Shaping a helical minibinder against a flagellar protein domain

An exposed helical surface poses a chemical problem: a binder must cover its nonpolar side chains while accommodating the polar ones between them. The target here, the flagellar basal-body/hook protein C-terminal domain-containing protein from Alphaproteobacteria, presented leucines, alanines and phenylalanines interspersed with glutamines and charged residues. All structures were modeled, and all effects on binding are computed estimates that no experiment has tested.

Target sequence: MAIDGLSNGLSGALAATNRFAVSANNTANVLSQGIDPQDQEAARNDPTGQTEVPGFQPLQAVDQNLADGGVRSTTRPIEPSSIPFLQGAGEEIGFQPNVDLAGEAVQQITSQRQFEANLRTVQTGLQLSRSLLDINS

Starting binder sequence: MDILERLIKAIKKLKKTLEEAMKLLEPDEDDPDDPDYQAYKKIKGLFSKAYQAIEILEELKEKQKSGKPSPDELDKAISAILKLFQ

Computed backbone of the complex, before any changes:
Amino acid sequence: MAIDGLSNGLSGALAATNRFAVSANNTANVLSQGIDPQDQEAARNDPTGQTEVPGFQPLQAVDQNLADGGVRSTTRPIEPSSIPFLQGAGEEIGFQPNVDLAGEAVQQITSQRQFEANLRTVQTGLQLSRSLLDINS
Amino acid sequence: MDILERLIKAIKKLKKTLEEAMKLLEPDEDDPDDPDYQAYKKIKGLFSKAYQAIEILEELKEKQKSGKPSPDELDKAISAILKLFQ
């Protein structure tokens, strides 16, 4: 039905903007401090639930197909959240965010193409819905 | 049917995130071999496109204050946005 195609195209375009945003945020934080797994474990074991975990948590977008044929975009943590590395002359272990810049670049290109394709679907839906949007609406 | 409002809202949210990312990545120097500089330039380009897309949609919204945008007007605005992202 033309109204369903319009709504589904719109939801897909909105999901693509979220994918863009998630990837841009990961990219911007590639050199931020990564999460220390010990801090993460300590927060998980805190019965008050008030322990903040220092460091950047990279995320990935997850698209969910809805029963009506639309799409909803959510996020989930990238696991592992960090990659260990040796720093300094001493051999101290640091943590960097688990962000793959090449993968994020691909996500940004793919999200742009998804956005464009869904906008074209909205255009098709507009053409099919013209009588429904005319003077009798 | 608030297609126009939903698009504006989503693209504004994207623009805000891109702006915050630009602040984090902004280099002290323009070093084309620095991955942060490369990422900054890409994100700045997307920010500019999001900004222009919002302007197109906001102008259409202002023209249609007394009524709904027609399908032809929405189609035209979307075509202009698609040109930005080609």

The binder had three helices and 86 residues. Each mutant was made from, and compared with, the best design so far, called the incumbent. Residues belong to the binder unless labeled as the target's.

The first mutant combined Leu46 to Phe, in helix 2, with Pro71 to Phe, in helix 3. Leu46 had rested on target Phe20, and Pro71 on target Arg130. Computed binding went up sharply, and this became the incumbent. Phe46 reached target Gln112 as well as Phe20, while Phe71 spread across target Leu126, Ser129, Arg130 and Leu133. Leu18 also met target Phe20, though Phe85 lost a backbone hydrogen bond. The larger rings probably buried more surface, but their contributions were not separated.

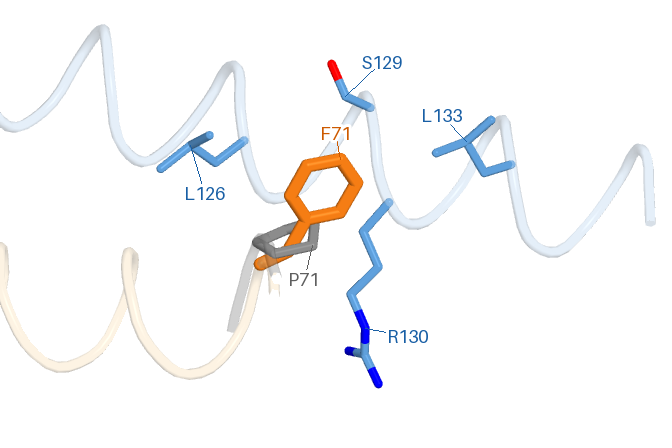
Pro71 to Phe beside target Leu126, Ser129, Arg130 and Leu133, with the old side chain gray, the new one orange and target residues blue. The close-ups each come from a single predicted structure, whose polar contacts are dashed; a bond that most other predictions lack is treated as absent in the text.

Asp72 to Glu and Phe85 to Ile both altered helix 3. Asp72 had formed a salt bridge with target Arg130, and Phe85 had lain against target Gln112, Phe115 and Glu116. Computed binding held level, so the incumbent stayed. Glu72 made no lasting contact, while Ile85 kept target Phe115 and Glu116 and formed a backbone hydrogen bond to target Gln112. Either the salt bridge mattered little or the changes offset each other.

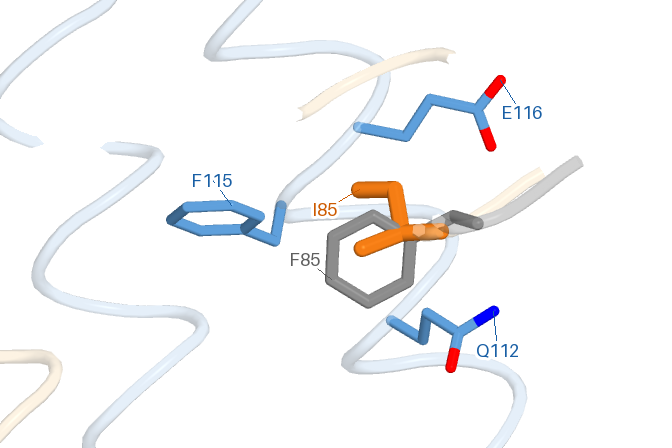
Phe85 to Ile with target Gln112, Phe115 and Glu116.

Next came Leu18 to Met, Leu24 to Phe, Phe46 to Leu and Lys49 to Ile. Leu18 and Phe46 had shared target Phe20, Leu24 had touched target Ala28, and Phe46 and, faintly, Lys49 had met target Gln112. The set was computed to be strongly unfavorable and was discarded. Positions 18, 24 and 46 kept their partners, but Leu14 left target Ala21 and Ile43 left target Ala24. Despite new contacts elsewhere, the fit around target Phe20 may have loosened.

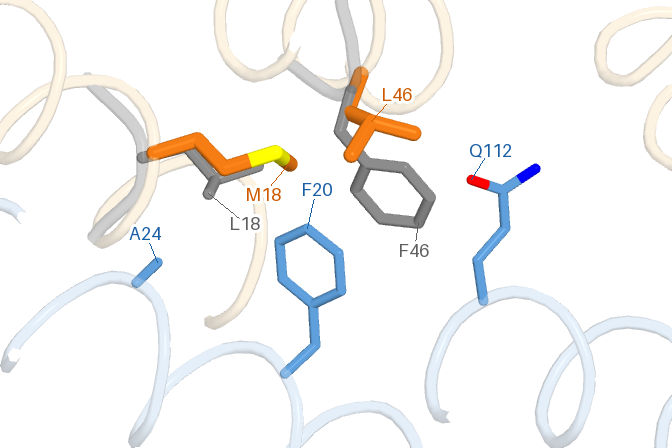
Phe46 to Leu and Leu18 to Met with target Phe20, Ala24 and Gln112.

Another mutant carried Ile3 to Val, Phe46 to Leu, Leu74 to Met and Phe85 to Tyr. Ile3 had covered target Leu6 and Leu10, Phe46 target Phe20 and Gln112, Leu74 target Leu126, and Phe85 the patch around target Phe115. Computed binding fell steeply, and none was kept. The model found no reliable bound arrangement, leaving no contacts to explain the loss.

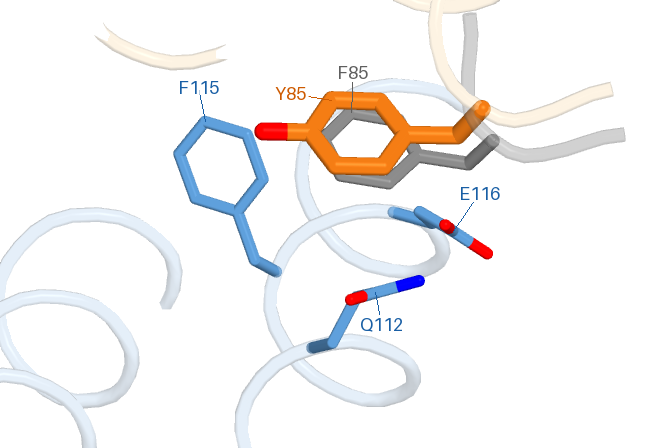
Phe85 to Tyr with target Gln112, Phe115 and Glu116.

Leu14 to Ile was paired with Ser79 to Thr. Leu14, in helix 1, had sat against target Thr17, Phe20 and Ala21, and Ser79 had hydrogen-bonded to target Gln123. The pair was computed to be highly unfavorable and was dropped. Both replacements kept those contacts, and only Arg6's contact with target Leu14 disappeared, which hardly explains the decline. Both new residues branch at the beta carbon, a shape that may have suited these helices poorly.

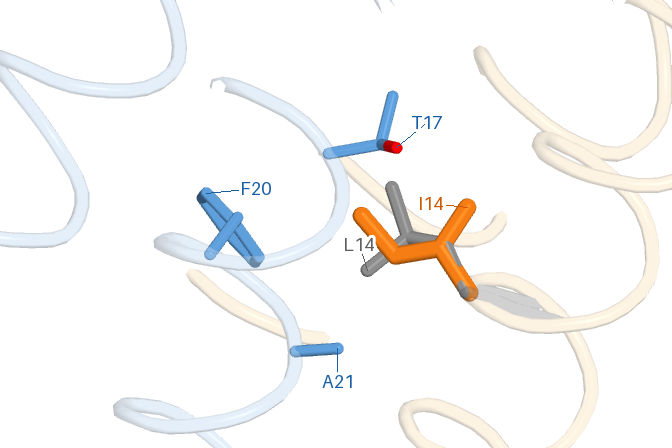
Leu14 to Ile with target Thr17, Phe20 and Ala21.

Phe71 to Pro and Phe85 to Leu replaced the rings at either end of helix 3, which had covered the patches around target Leu126 and Phe115, respectively. Computed binding barely moved, and the incumbent remained. Pro71 only grazed target Leu126, Leu85 behaved much as Ile85 had, and Phe46 lost target Gln112. This hinted that the earlier gain owed more to Phe46 than to Phe71, although Leu85 could have masked a loss.

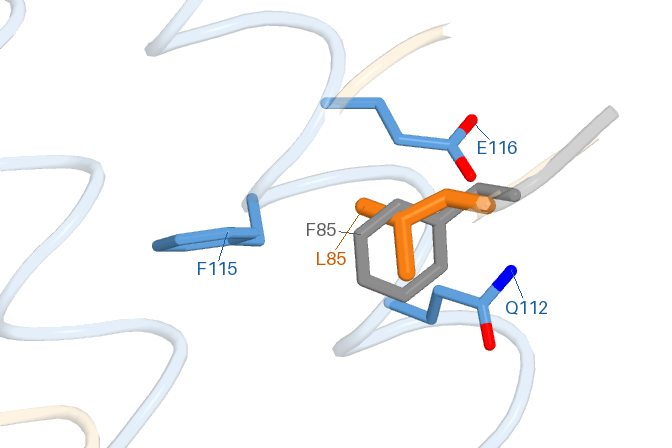
Phe85 to Leu with target Gln112, Phe115 and Glu116.

Leu18 to Tyr, Leu25 to Gln, Pro35 to Val and Leu74 to Met were then tested together. Leu18 had touched target Phe20, Leu25 target Thr27 and Ala28, and Leu74 target Leu126, while Pro35 had brushed target Leu101. Computed binding went far down, and the mutant was set aside. No dependable complex emerged. Adding polar groups at nonpolar contacts was one possible cause.

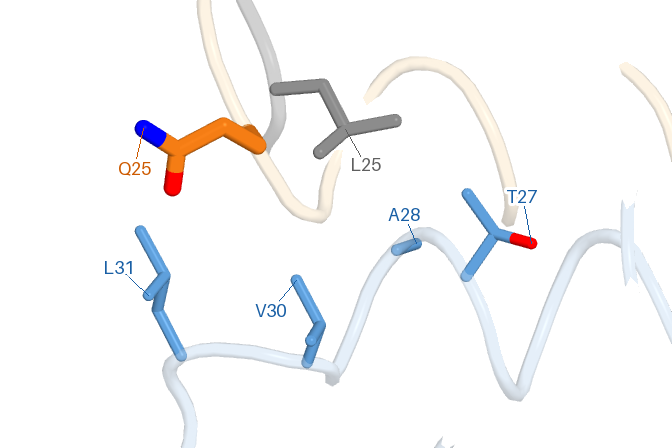
Leu25 to Gln, overlaid on the earlier design's pose, with target Thr27, Ala28, Val30 and Leu31.

Lys13 to Gln changed a single helix 1 residue that had no stable contact with the target. The mutation was computed to be favorable and entered the incumbent. Gln13 made no stable contact either, but Ala21 now touched target Ala24. Removing the charge may have subtly shifted the helix, though the contacts gave no direct explanation.

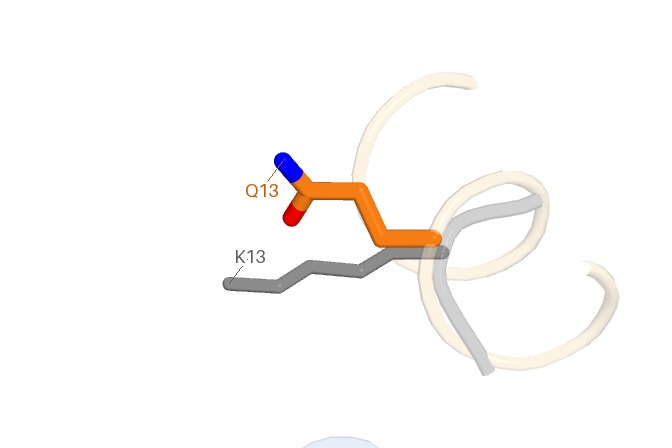
Lys13 to Gln, with no target residue near enough to draw.

Tyr51 to Lys, in helix 2, also replaced a residue without a persistent target partner. Computed binding was essentially unchanged, and Tyr51 was retained. Lys51 likewise stayed clear of the target, probably explaining why such different chemistry was tolerated.

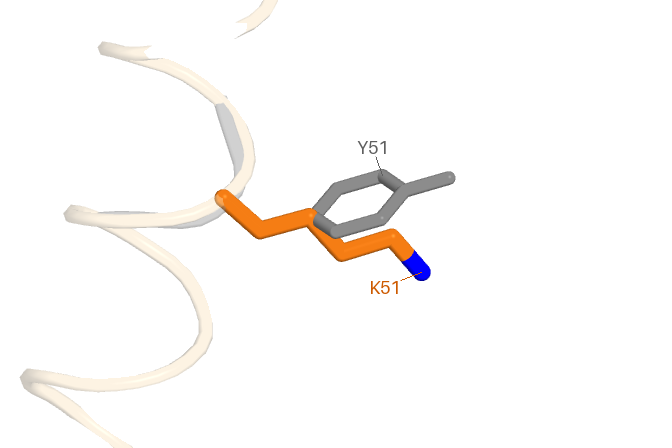
Tyr51 to Lys, with no target residue within drawing range.

In helix 1, Leu7 to Met accompanied Leu14 to Val. Leu7 had met target Leu10, and Leu14 target Thr17, Phe20 and Ala21. A large drop in computed binding ruled the pair out. Met7 kept its partner, but Val14 no longer reached target Phe20, and several contacts elsewhere vanished, including a hydrogen bond from Asp75 to target Gln127. Valine was plausibly too short, though Met7 could have contributed.

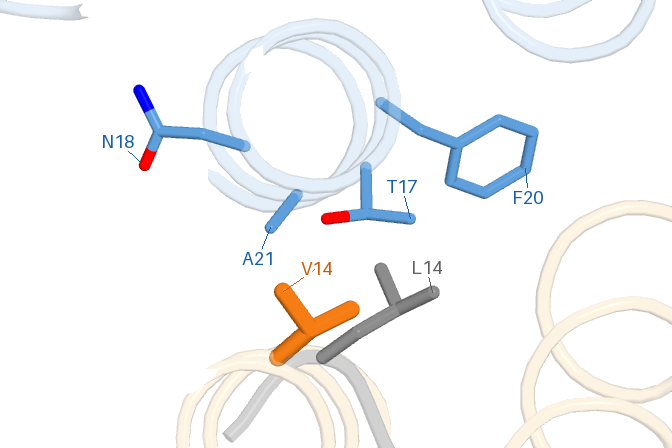
Leu14 to Val with target Thr17, Asn18, Phe20 and Ala21.

Ala10 to Leu and Leu18 to Phe enlarged side chains on the same helix. Ala10 had skimmed target Leu14 and Thr17, and Leu18 had leaned on target Phe20. This combination was computed to be severely unfavorable and went no further. The binder could not be placed with confidence, so crowding between the helices was only a conjecture.

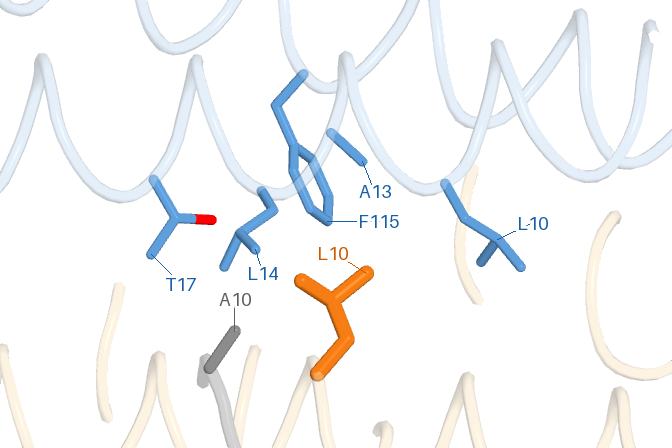
Ala10 to Leu with target Leu10, Ala13, Leu14, Thr17 and Phe115.

The following mutant brought together Arg6 to Gln, Ala10 to Gly, Asp36 to Arg and Lys42 to Arg. Arg6 had lain on target Leu10 and Leu14, Ala10 had lightly met target Leu14 and Thr17, Asp36 had lacked a steady partner, and Lys42 had touched target Gln108. Computed binding went up, and all four were carried forward. Arg36 lay against target Val30 and Leu31, while Arg42 contacted target Ala105 and Gln108, hydrogen-bonding to the latter. Phe46 gained target Phe115 and Pro35 settled on target Leu101, although Gln6 lost target Leu14 and Ile43 lost target Thr27. Arginine offers a long stem for packing and a tip for hydrogen bonds, which may have helped, but no mutation was isolated.

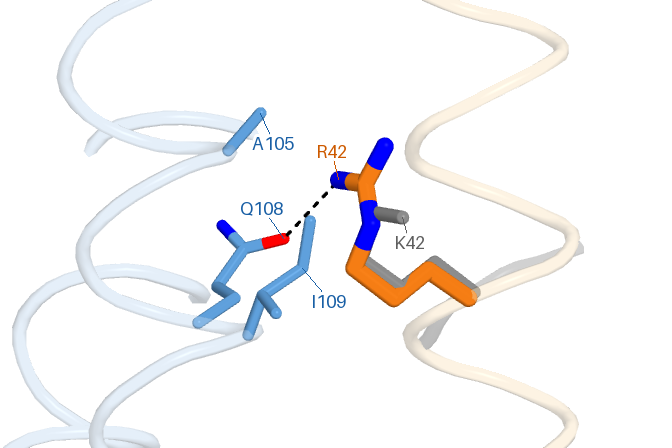
Lys42 to Arg with target Ala105, Gln108 and Ile109.

Arg36 to Ala, Ala39 to Leu, Phe71 to Tyr and Leu82 to Phe came next. Arg36 had covered target Val30 and Leu31, Ala39 had grazed target Thr27, Phe71 had spanned target Leu126 to Leu133, and Leu82 had met target Glu116, Leu119 and Arg120. Computed binding declined heavily, leaving the incumbent in place. Ala36 lost the loop and Tyr71 kept its partners. Leu39 added target Leu101 and Ala105, which Pro35 and Arg42 respectively lost, and Phe82 added target Gln123. The extra bulk may have displaced useful packing.

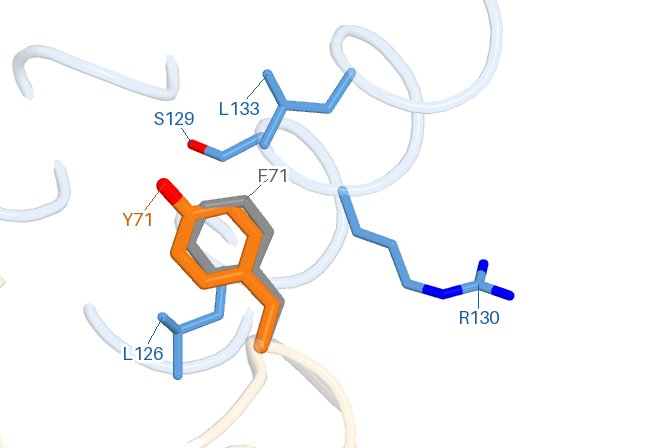
Phe71 to Tyr with target Leu126, Ser129, Arg130 and Leu133.

Leu14 to His and Phe46 to Ile changed residues that both touched target Phe20. Leu14 had also met target Thr17 and Ala21, and Phe46 target Gln112 and Phe115. The mutations were computed to be very unfavorable and were not adopted. His14 lost target Ala21, Ile46 lost target Phe115, and packing by Arg42 and Ile43 thinned. A polar ring and a smaller side chain probably fitted this nonpolar center less closely.

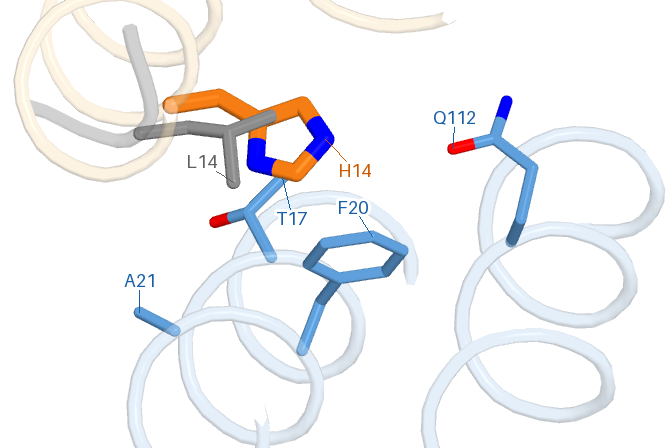
Leu14 to His with target Thr17, Phe20, Ala21 and Gln112.

Leu24 to Gln altered a helix 1 residue that had rested on target Ala28. The mutation was computed to be neutral, so leucine stayed. Gln24 preserved that contact and added a hydrogen bond to target Asn29. Such a bond may merely have repaid the cost of taking the amides out of water.

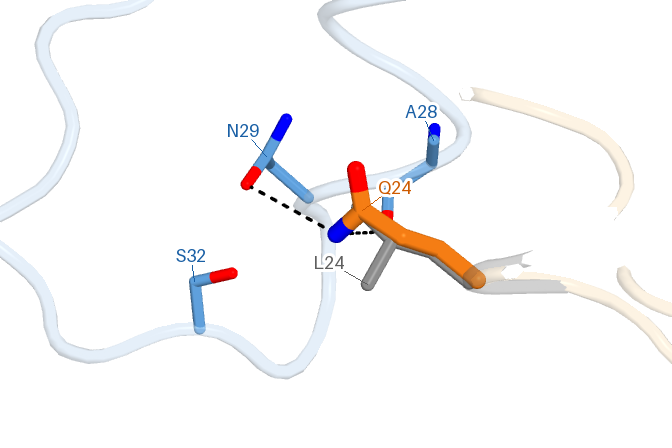
Leu24 to Gln with target Ala28, Asn29 and Ser32.

Gln6 to Asn was combined with Ile11 to Tyr. Gln6 had touched target Leu10, and Ile11 target Phe115. Computed binding went down, and the incumbent stood. Both replacements kept their partners, but Phe46 lost target Phe115, suggesting that the bulkier tyrosine competed for that surface.

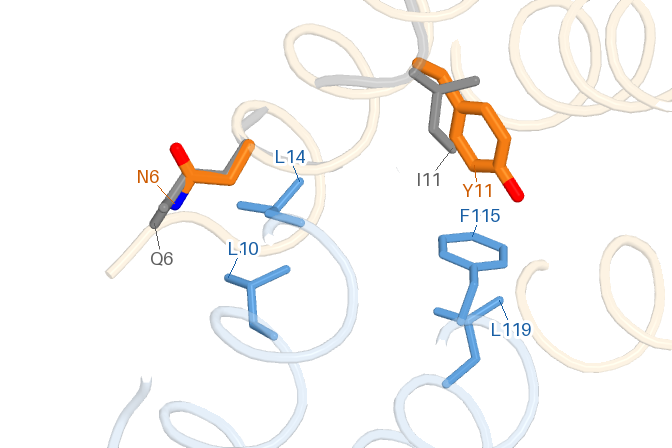
Gln6 to Asn and Ile11 to Tyr with target Leu10, Leu14, Phe115 and Leu119.

A further mutant held Arg42 to Phe, Ile43 to Ala, Phe46 to Leu and Phe71 to Pro. Arg42 had engaged target Ala105 and Gln108, Ile43 target Phe20 and Ala24, Phe46 target Phe20, Gln112 and Phe115, and Phe71 the patch around target Leu126. Computed binding plunged, and the mutant was rejected. Phe42 touched target Phe20, Gln108 and Ile109 without hydrogen bonding, Ala43 lost contact, Leu46 kept only target Phe20, and Pro71 only target Arg130. A new salt bridge between Asp75 and target Arg130 apparently could not replace so much packing.

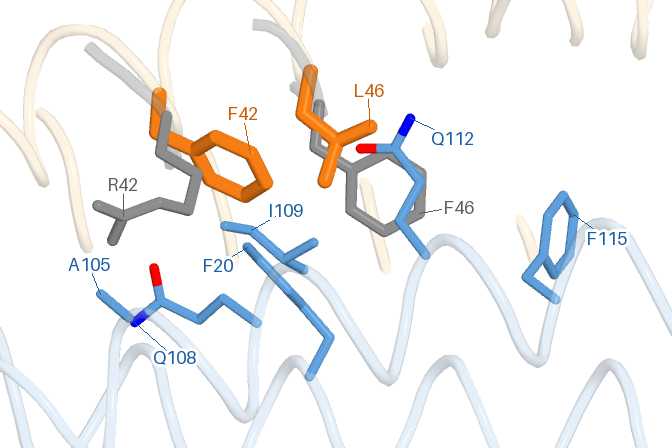
Arg42 to Phe and Phe46 to Leu with target Phe20, Ala105, Gln108, Ile109, Gln112 and Phe115.

The best design overall carried Arg6 to Gln, Ala10 to Gly, Lys13 to Gln, Asp36 to Arg, Lys42 to Arg, Leu46 to Phe and Pro71 to Phe. Its interface was modeled with confidence, and its computed binding was far above that of the start.

Final binder sequence: MDILEQLIKGIKQLKKTLEEAMKLLEPDEDDPDDPRYQAYKRIKGFFSKAYQAIEILEELKEKQKSGKPSFDELDKAISAILKLFQ

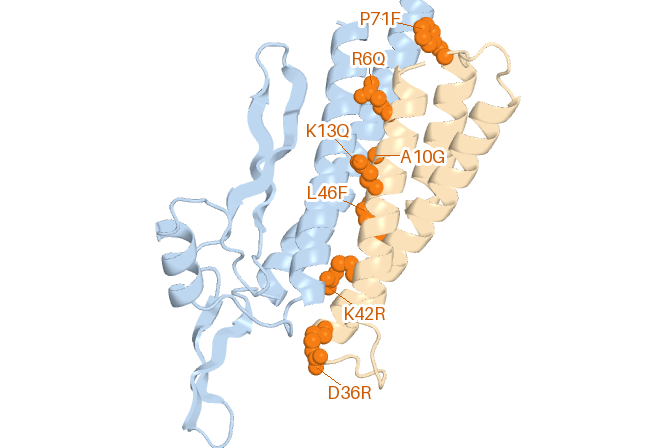
The final complex, with the target pale blue, the binder pale orange and side chains that differ from the start as orange spheres.

The predictions favored a close nonpolar fit around target Phe20, supplied by Leu14, Leu18, Ile43 and an aromatic Phe46, which joined Ile11 on target Phe115. Every mutant that replaced Leu14, Leu18 or Phe46 had much lower computed binding, although each carried other mutations too. Along helix 3, the favored design laid Leu74, Ile78 and Leu82 over the stretch from target Leu119 to Leu126, with Asp75 and Ser79 hydrogen-bonding to target Gln123. It also had long arginines at 36 and 42, a tiny residue at 10 and neutral glutamine at 13.

Positions 24, 51, 71, 72 and 85 appeared more forgiving. The predictions argued against shrinking Phe46, putting beta-branched or polar residues at 14, and adding bulk at 10, 11, 18 or 39, with the caution that all of these were tested in combinations. Added contacts and hydrogen bonds did not reliably raise computed binding, and the favored designs preserved the central packing.